# How a Nanobody Meets a DRTGG Domain: A Walk Through Its Replacements

The surface covered here is a mostly greasy patch built from helices and the loops beside them, with a few charged and polar residues among the oily ones. It belongs to a DRTGG domain-containing protein from Erysipelotrichaceae, and the binder is a nanobody, a small single-domain antibody. The structures and binding outcomes below all come from computer models; none has been measured in a laboratory.

Target sequence: MRADEITGAVHAVTLHTADAGWKEKEYSAAFATDLMSDALAMIQKSPESTVLITGLCNAQVLRTAEMLDVNLVIIVRGKHLSDLDLSIADEMNISLFSTDLTMYETCGILYEKGLHGI

Starting nanobody sequence: QVQLQESGGGTVQPGGSLKLSCSAAPEIFARLILNGWFRQAPGQEREFVAGILKVNGKTYYADSVKGRFTISRDNAMNAVYLQMNSVKAEDTAVYYCAALSADDDDYTDDLYAYWGQGTQVTVSS

Predicted starting complex, target first:
Amino acid sequence: MRADEITGAVHAVTLHTADAGWKEKEYSAAFATDLMSDALAMIQKSPESTVLITGLCNAQVLRTAEMLDVNLVIIVRGKHLSDLDLSIADEMNISLFSTDLTMYETCGILYEKGLHGI
Amino acid sequence: QVQLQESGGGTVQPGGSLKLSCSAAPEIFARLILNGWFRQAPGQEREFVAGILKVNGKTYYADSVKGRFTISRDNAMNAVYLQMNSVKAEDTAVYYCAALSADDDDYTDDLYAYWGQGTQVTVSS
């Protein structure tokens, strides 16, 4: 599932985008958590094609994604990062989006479209 | 009550080598998912040195130590190591091991929740 299909499906607004070509990147799995310790413990296979979905909205999300080589993050419940935290995303080449949907709604829509769990 | 124990600190000449160890009880160590080394020189803030992620074995280094230091994890010995090679005077600091457990319910900005007491490394001629 392409990044632009994923973000479109959940009506996400752009917080930051990675390098040119981010729209065409393909993703095969998603992982949803509010605990970055769970992300660090469980995201093993193909992190570059795994979407991280979270209600946590701070720099820890970005550091976790960078450590895992996750490059697409969706923040749920309409939250936004500060300008300082967004500058960190630019340095890490991470695409970051926000949706007004809840985590369950976001996961449900993407799962129904064939983006399954890790 | 995660308790991390550093060892291996001491005095080393410039260009020399030193190996630091960080250990925990086996049942605690098995749950550690991110391990790191930090250091603090007198009058300076504590800085990141190296980290290792359990799930994929990926390692991370501060630019100042890249190519000279190596972090490793030994599950059989329940320890994380920092091999310090080609040491410089600027490497003189108290070295702290740090960790994150799979059992943490963290909502904090900090990834490393647990810290050792520190071990002194002194580089002098």

Residues are numbered sequentially along each chain as shown. On the target, M36, S37, L40 and A41 form one side of the patch, with Q44 in a loop nearby. A59, Q60, R63 and T64 form another part, and E66, M67, L68 and D69 complete it. The nanobody reaches this surface with three loops, CDR1, CDR2 and CDR3. In the starting model, binder I33 and L34 (CDR1) meet greasy target residues, binder K58 (CDR2) forms a salt bridge with target D69, and much of CDR3 lies along target S37, Q60 and R63.

## 1. Y to L at position 60

Position 60 is in CDR2, and with L in place of Y the modelled interaction gets much stronger. Y60 packs against target M67 and its side chain hydrogen-bonds to that residue's backbone. L60 gives up the hydrogen bond but packs against both E66 and M67. Nearby, binder L53 also gains contact with M67. A likely reason is that a compact, greasy side chain suits this spot better than a larger aromatic ring. L60 is carried forward in the working design.

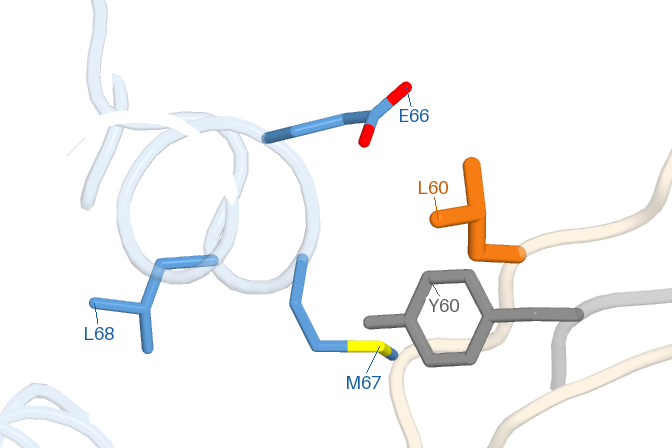
Y to L at position 60, with the old side chain in gray, the new one in orange and target residues E66, M67 and L68 in blue. These views use one predicted model apiece and draw its polar contacts as dashes; the text counts only contacts that most of the models share.

## 2. V to S at position 55, N to Y at position 56, Y to T at position 107

This design combines two CDR2 replacements with one in CDR3, and its predicted binding is about level with that of the working design, which stays unchanged. S55 keeps only slight contacts where V55 packed on target A41 and Q44. Y56 reaches target Q44, P47 and L68, while T107 gains packing on M36 and S37 and hydrogen bonds to Q60. The gains and losses may roughly cancel, but the combined test can't separate them.

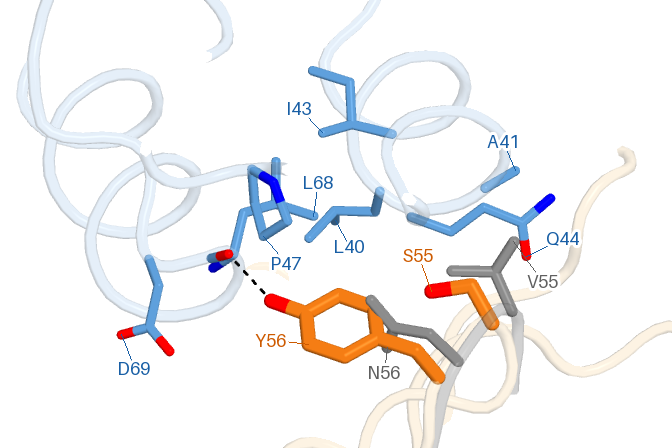
N to Y at position 56 and V to S at position 55, near target residues L40, A41, I43, Q44, P47, L68 and D69.

## 3. L to F at position 60

Returning to position 60, F replaces the L of the working design, and the modelled interaction becomes much weaker. F60 still packs on target M67 but loses E66. Binder L53 loses its contact with target L68, and binder V55 loses its packing on A41 and its backbone hydrogen bond to Q44. F is greasy, like L, so greasiness alone isn't enough; the bulk of an aromatic ring probably fits poorly here. L60 stays.

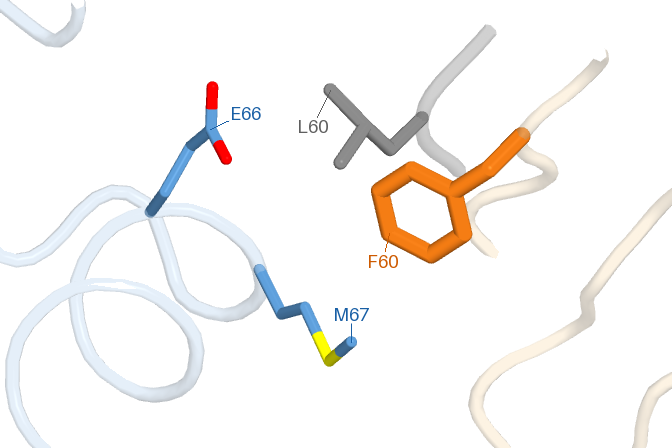
L to F at position 60, beside target residues E66 and M67.

## 4. T to Q at position 59, Y to F at position 107, T to A at position 108

One CDR2 replacement joins two neighbors in CDR3, and together they make the predicted binding stronger, so all three enter the working design. Q59, like T59, only grazes target M67. F107 gains most in contact: it packs on target M36, S37 and Q60, and its backbone hydrogen-bonds to Q60, where Y107 made only slight contact. A108 loses the backbone hydrogen bond that T108 made to Q60. Binder D109 also gains packing on Q60. The design improves as a set, and nothing here shows how much each replacement contributes.

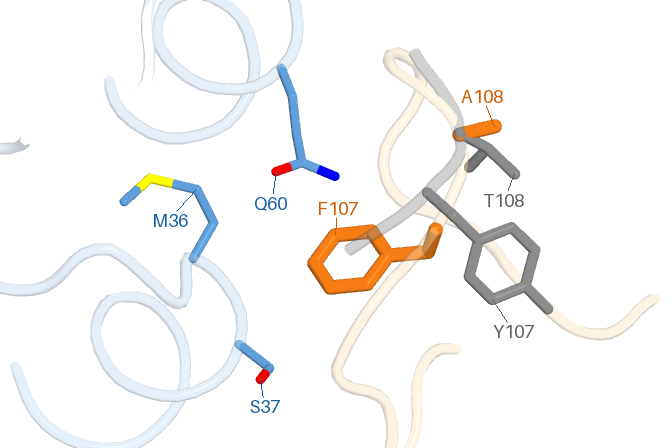
Y to F at position 107 and T to A at position 108, with target residues M36, S37 and Q60.

## 5. L to F at position 53, D to M at position 109, L to Y at position 111

With these three replacements, one in CDR2 and two in CDR3, the modelled interaction gets much weaker and the working design is kept. In that design, L53 packs on target L40, M67 and L68, D109 on A59 and Q60, and L111 on R63 and T64. The model can't place any of the three new side chains reliably. Two are bulky aromatics and the third removes a charge, so a poor fit is plausible, but the blame can't be divided among them.

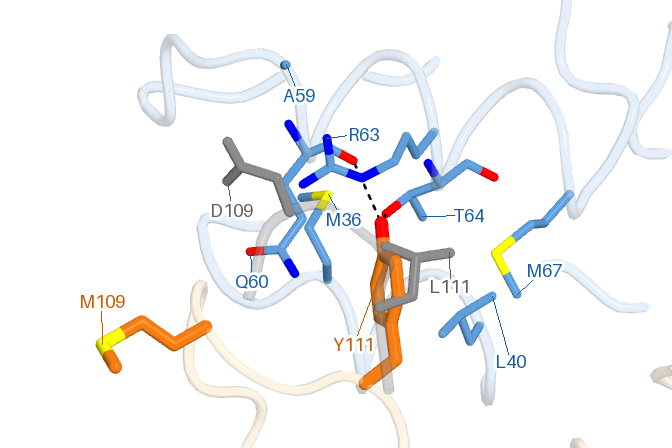
L to Y at position 111 and D to M at position 109, around target residues M36, L40, A59, Q60, R63, T64 and M67.

## 6. I to Y at position 52

Position 52 lies in CDR2, and putting Y there makes the predicted binding much weaker. I52 touches target M67 only lightly, and Y52 holds no lasting contact with the target. The effects appear elsewhere: binder N56 loses its side-chain hydrogen bond to the backbone of Q44, and D109 loses its packing on Q60, although K58 gains hydrogen bonds to the backbones of E66 and M67. I52 may matter more for its shape within the loop than for what it touches. It remains in place.

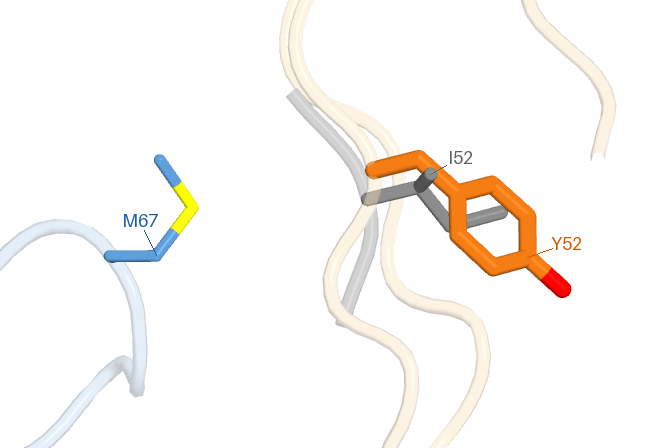
I to Y at position 52, near target residue M67.

## 7. L to M at position 100

In CDR3, M replaces L at position 100, and the modelled interaction weakens greatly even though M100 touches more of the target. L100 packs on target S37; M100 packs on S37 and L40. Meanwhile, F107 loses its packing on M36 and Q60, and D109 loses Q60. A longer, more flexible side chain may unsettle its neighbors, though new contacts from A108 and L111 to Q60 partly offset those losses. The working design keeps L100.

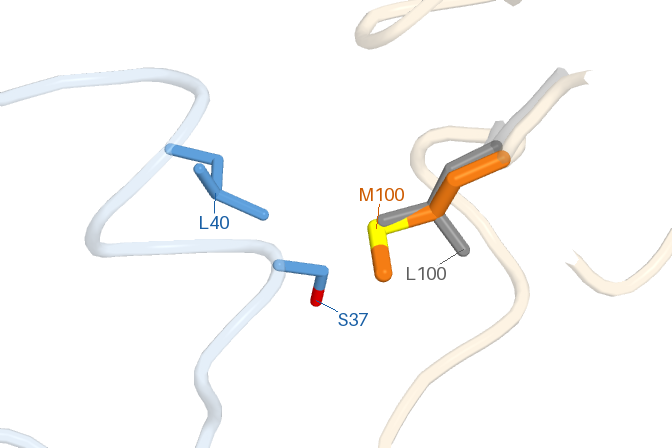
L to M at position 100, with target residues S37 and L40.

## 8. L to I at position 111

At position 111 in CDR3, I takes the place of L, and the predicted binding becomes much weaker. L111 packs on target R63 and T64, whereas the model gives no dependable position for I111. The two side chains are equally greasy and the same size, differing only in where they branch, so shape is the likely issue. L111 is retained.

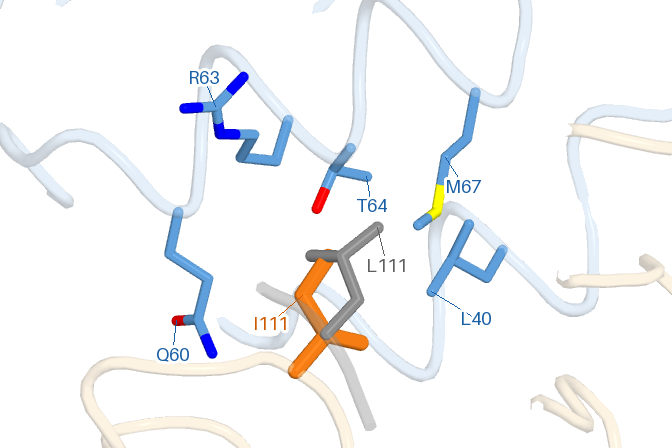
L to I at position 111, with target residues L40, Q60, R63, T64 and M67.

## 9. I to W at position 52

W, the largest side chain, now replaces I at position 52, and the modelled interaction again gets much weaker. W52 finds no stable contact with the target. Around it, N56 loses its hydrogen bond to the backbone of Q44, L60 loses E66, and D109 loses Q60, while K58 gains one hydrogen bond to the backbone of M67. So large an aromatic group probably crowds the loop. I52 stays in the working design.

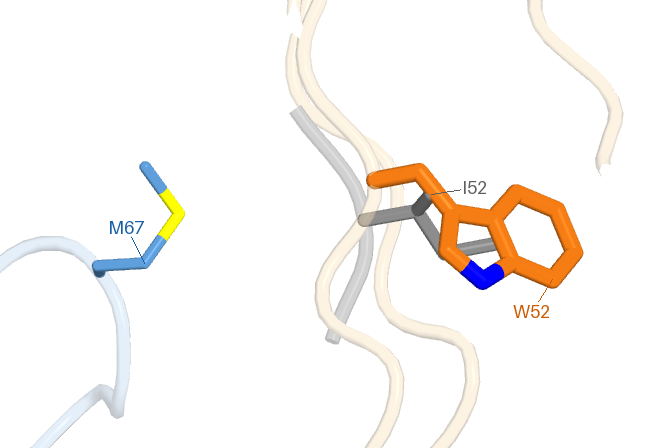
I to W at position 52, near target residue M67.

## 10. L to F at position 34

Position 34 belongs to CDR1, and F in place of L there leaves the predicted binding much weaker. L34 packs on target M67, close to where L60 also rests. F34 has no trustworthy placement in the model, so its contacts can't be compared. The larger, flatter ring may simply not fit the space that L fills. L34 is kept.

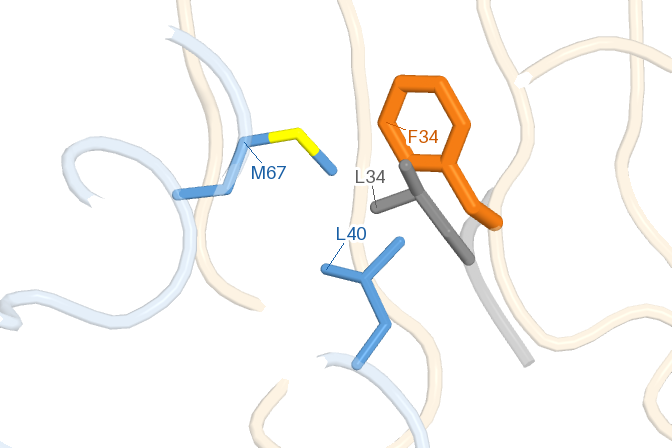
L to F at position 34, with target residues L40 and M67.

## 11. L to I at position 34, G to A at position 51, D to G at position 109

This set touches all three loops, and its modelled interaction is much weaker than that of the working design, which stands. L34 packs on target M67, G51 grazes the same residue, and D109 packs on A59 and Q60. None of the replacements can be placed with confidence. G109 has no side chain with which to replace D109's contacts, but the result belongs to the three changes together.

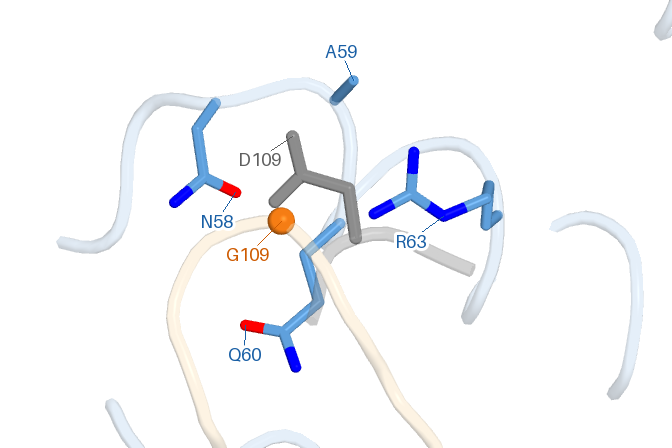
D to G at position 109, with target residues N58, A59, Q60 and R63.

## 12. D to F at position 105

At position 105 in CDR3, F replaces D, and the predicted binding falls far below that of the working design. D105 packs on target L35, a greasy residue that might seem to invite an aromatic partner. The model nevertheless finds no reliable position for F105. The swap removes a negative charge and adds considerable bulk, but the contacts don't show which matters. D105 remains.

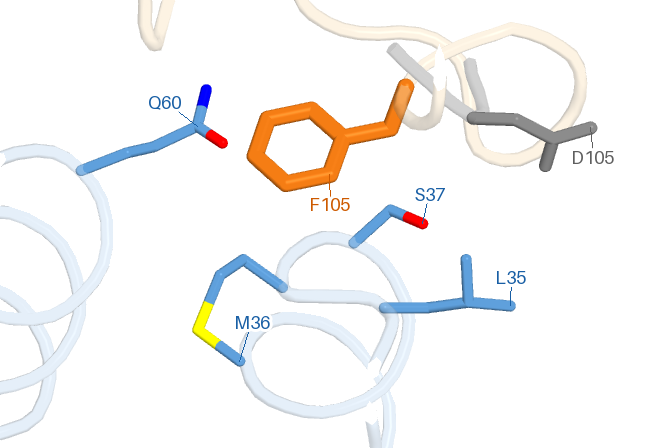
D to F at position 105, with target residues L35, M36, S37 and Q60.

## 13. I to L at position 52

L is the gentlest replacement yet at position 52, and still the modelled interaction gets much weaker. L52 touches target M67 as lightly as I52 does, and the only other recorded change is that D109 loses its packing on Q60. That seems too little to explain so large a drop. Since the two side chains match in size and greasiness, the branching of I may be what counts. I52 is kept.

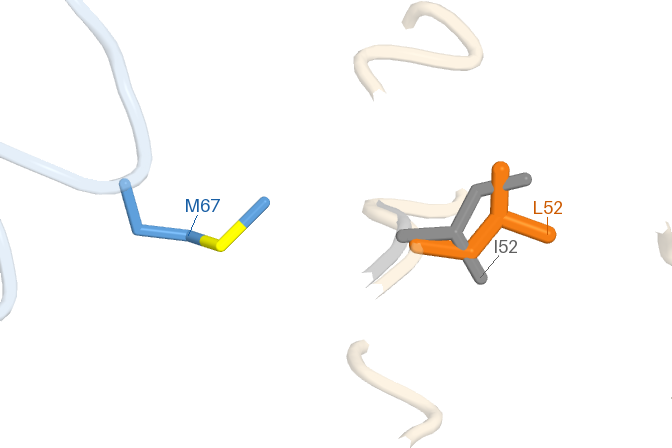
I to L at position 52, near target residue M67.

## 14. L to P at position 111

P replaces L at position 111, and the predicted binding is much weaker. The packing of L111 on target R63 and T64 has no dependable counterpart in the new model. P is smaller than L and its ring makes the backbone stiffer, so it may neither fill the same space nor let the loop settle. The working design keeps L111.

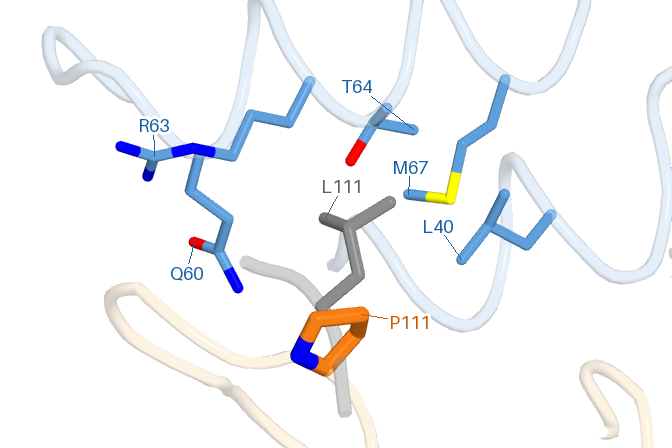
L to P at position 111, with target residues L40, Q60, R63, T64 and M67.

## 15. F to Y at position 107

This design puts Y back at position 107 while keeping Q59 and A108, and the modelled interaction gets weaker, plainly but less severely than in many other designs. Y107 packs only on target Q60, losing M36, S37 and the backbone hydrogen bond to Q60. D109 loses A59 and Q60, and L111 loses T64. The added hydroxyl makes the ring more polar, which may suit the greasy M36 less well. Because this is a single change, it supports F107 itself as a useful part of the working design.

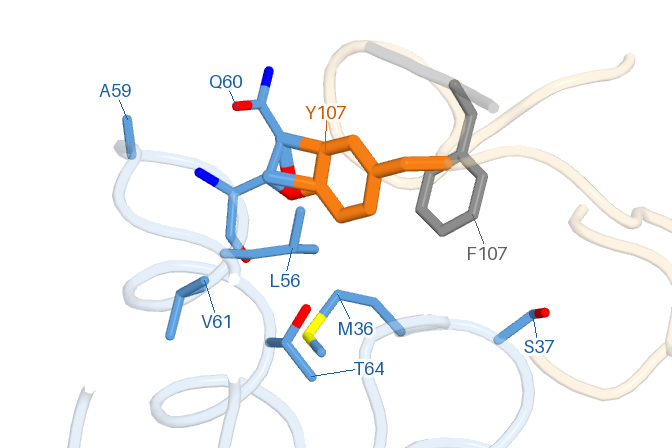
F to Y at position 107, with target residues M36, S37, L56, A59, Q60, V61 and T64.

## 16. G to R at position 51, L to K at position 60, D to P at position 109

Two CDR2 replacements and one in CDR3 come together here, and the predicted binding is much weaker. G51 only grazes target M67, L60 packs on E66 and M67, and D109 packs on A59 and Q60; no new side chain has a reliable position. R51 and K60 bring positive charge toward a greasy methionine, a plausible mismatch, though the three effects can't be separated. The working design is unchanged.

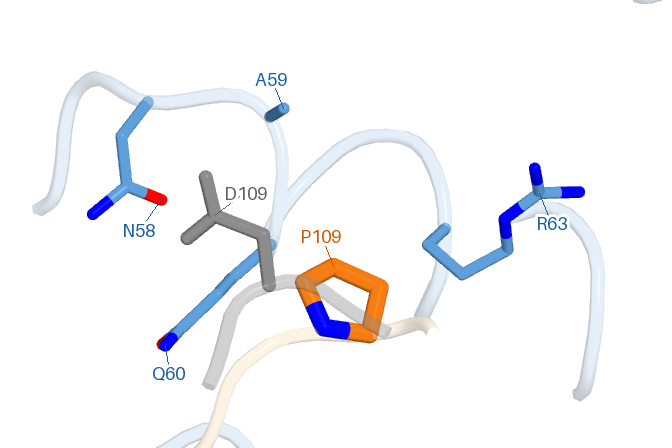
D to P at position 109, with target residues N58, A59, Q60 and R63.

## 17. V to Y at position 55, F to Q at position 107, L to E at position 111

With one replacement in CDR2 and two in CDR3, the modelled interaction is again much weaker, and none is carried forward. V55 packs on target A41 and Q44, F107 on M36, S37 and Q60, and L111 on R63 and T64. The model can't settle any of their replacements. Q107 and E111 put polar or charged groups where greasy ones sat, which may cost packing, but the share of each change is unknown.

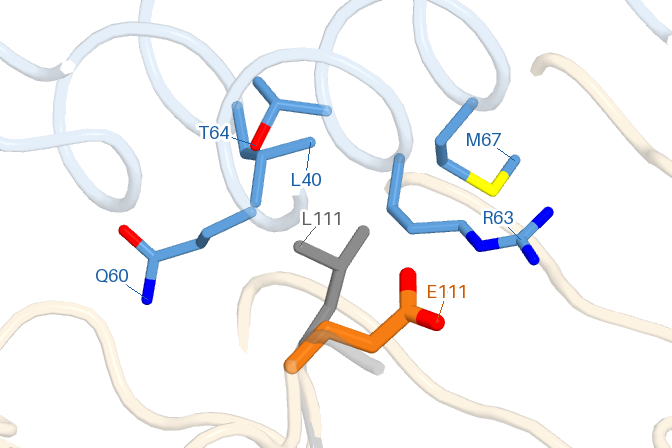
L to E at position 111, the variant laid onto the earlier design's pose, with target residues L40, Q60, R63, T64 and M67.

## The best design and what this target wants

The best design overall is the one from the fourth trial, carrying L60, Q59, F107 and A108. Its predicted binding is far stronger than the starting design's, and the model is moderately confident in its interface.

Final nanobody sequence: QVQLQESGGGTVQPGGSLKLSCSAAPEIFARLILNGWFRQAPGQEREFVAGILKVNGKQLYADSVKGRFTISRDNAMNAVYLQMNSVKAEDTAVYYCAALSADDDDFADDLYAYWGQGTQVTVSS

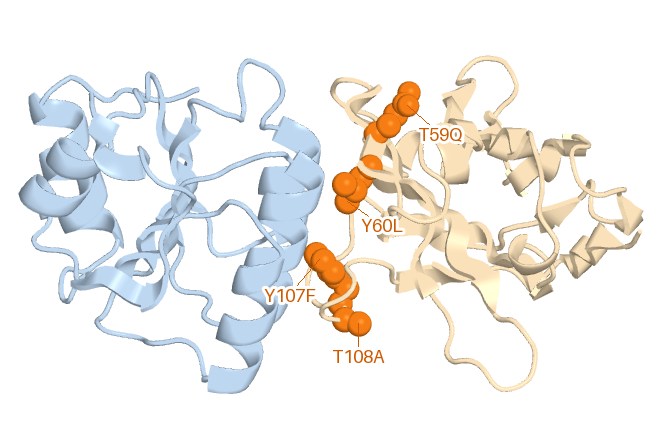
The whole final complex, with the target in pale blue, the binder in pale orange and the side chains that differ from the start as orange spheres.

The predictions favor compact, greasy side chains around target M67. At binder position 60, L does better than either Y or F, and at position 34, L does better than F. L53 shares this area, but its replacement was tested only in a group. Position 52 favors I over L, Y and W, despite its slight contact with the target.

In CDR3, the predictions favor F at 107, where it meets target M36, S37 and Q60; the direct comparison with Y supports this. They also favor L at 100 over M, L at 111 over I and P, and D at 105 over F. Keeping D109, G51 and V55 looks prudent, though their replacements were always grouped with others. Q59 and A108 belong to the best design, but their separate value is unknown.

K58, with its salt bridge to target D69, suggests a positive charge is useful there, though it was never varied. What to avoid, on these predictions, is aromatic bulk at 34, 52, 60 or 105, and even subtle changes of shape at 52, 100 and 111. Extra contacts alone are a poor guide, as M100 shows.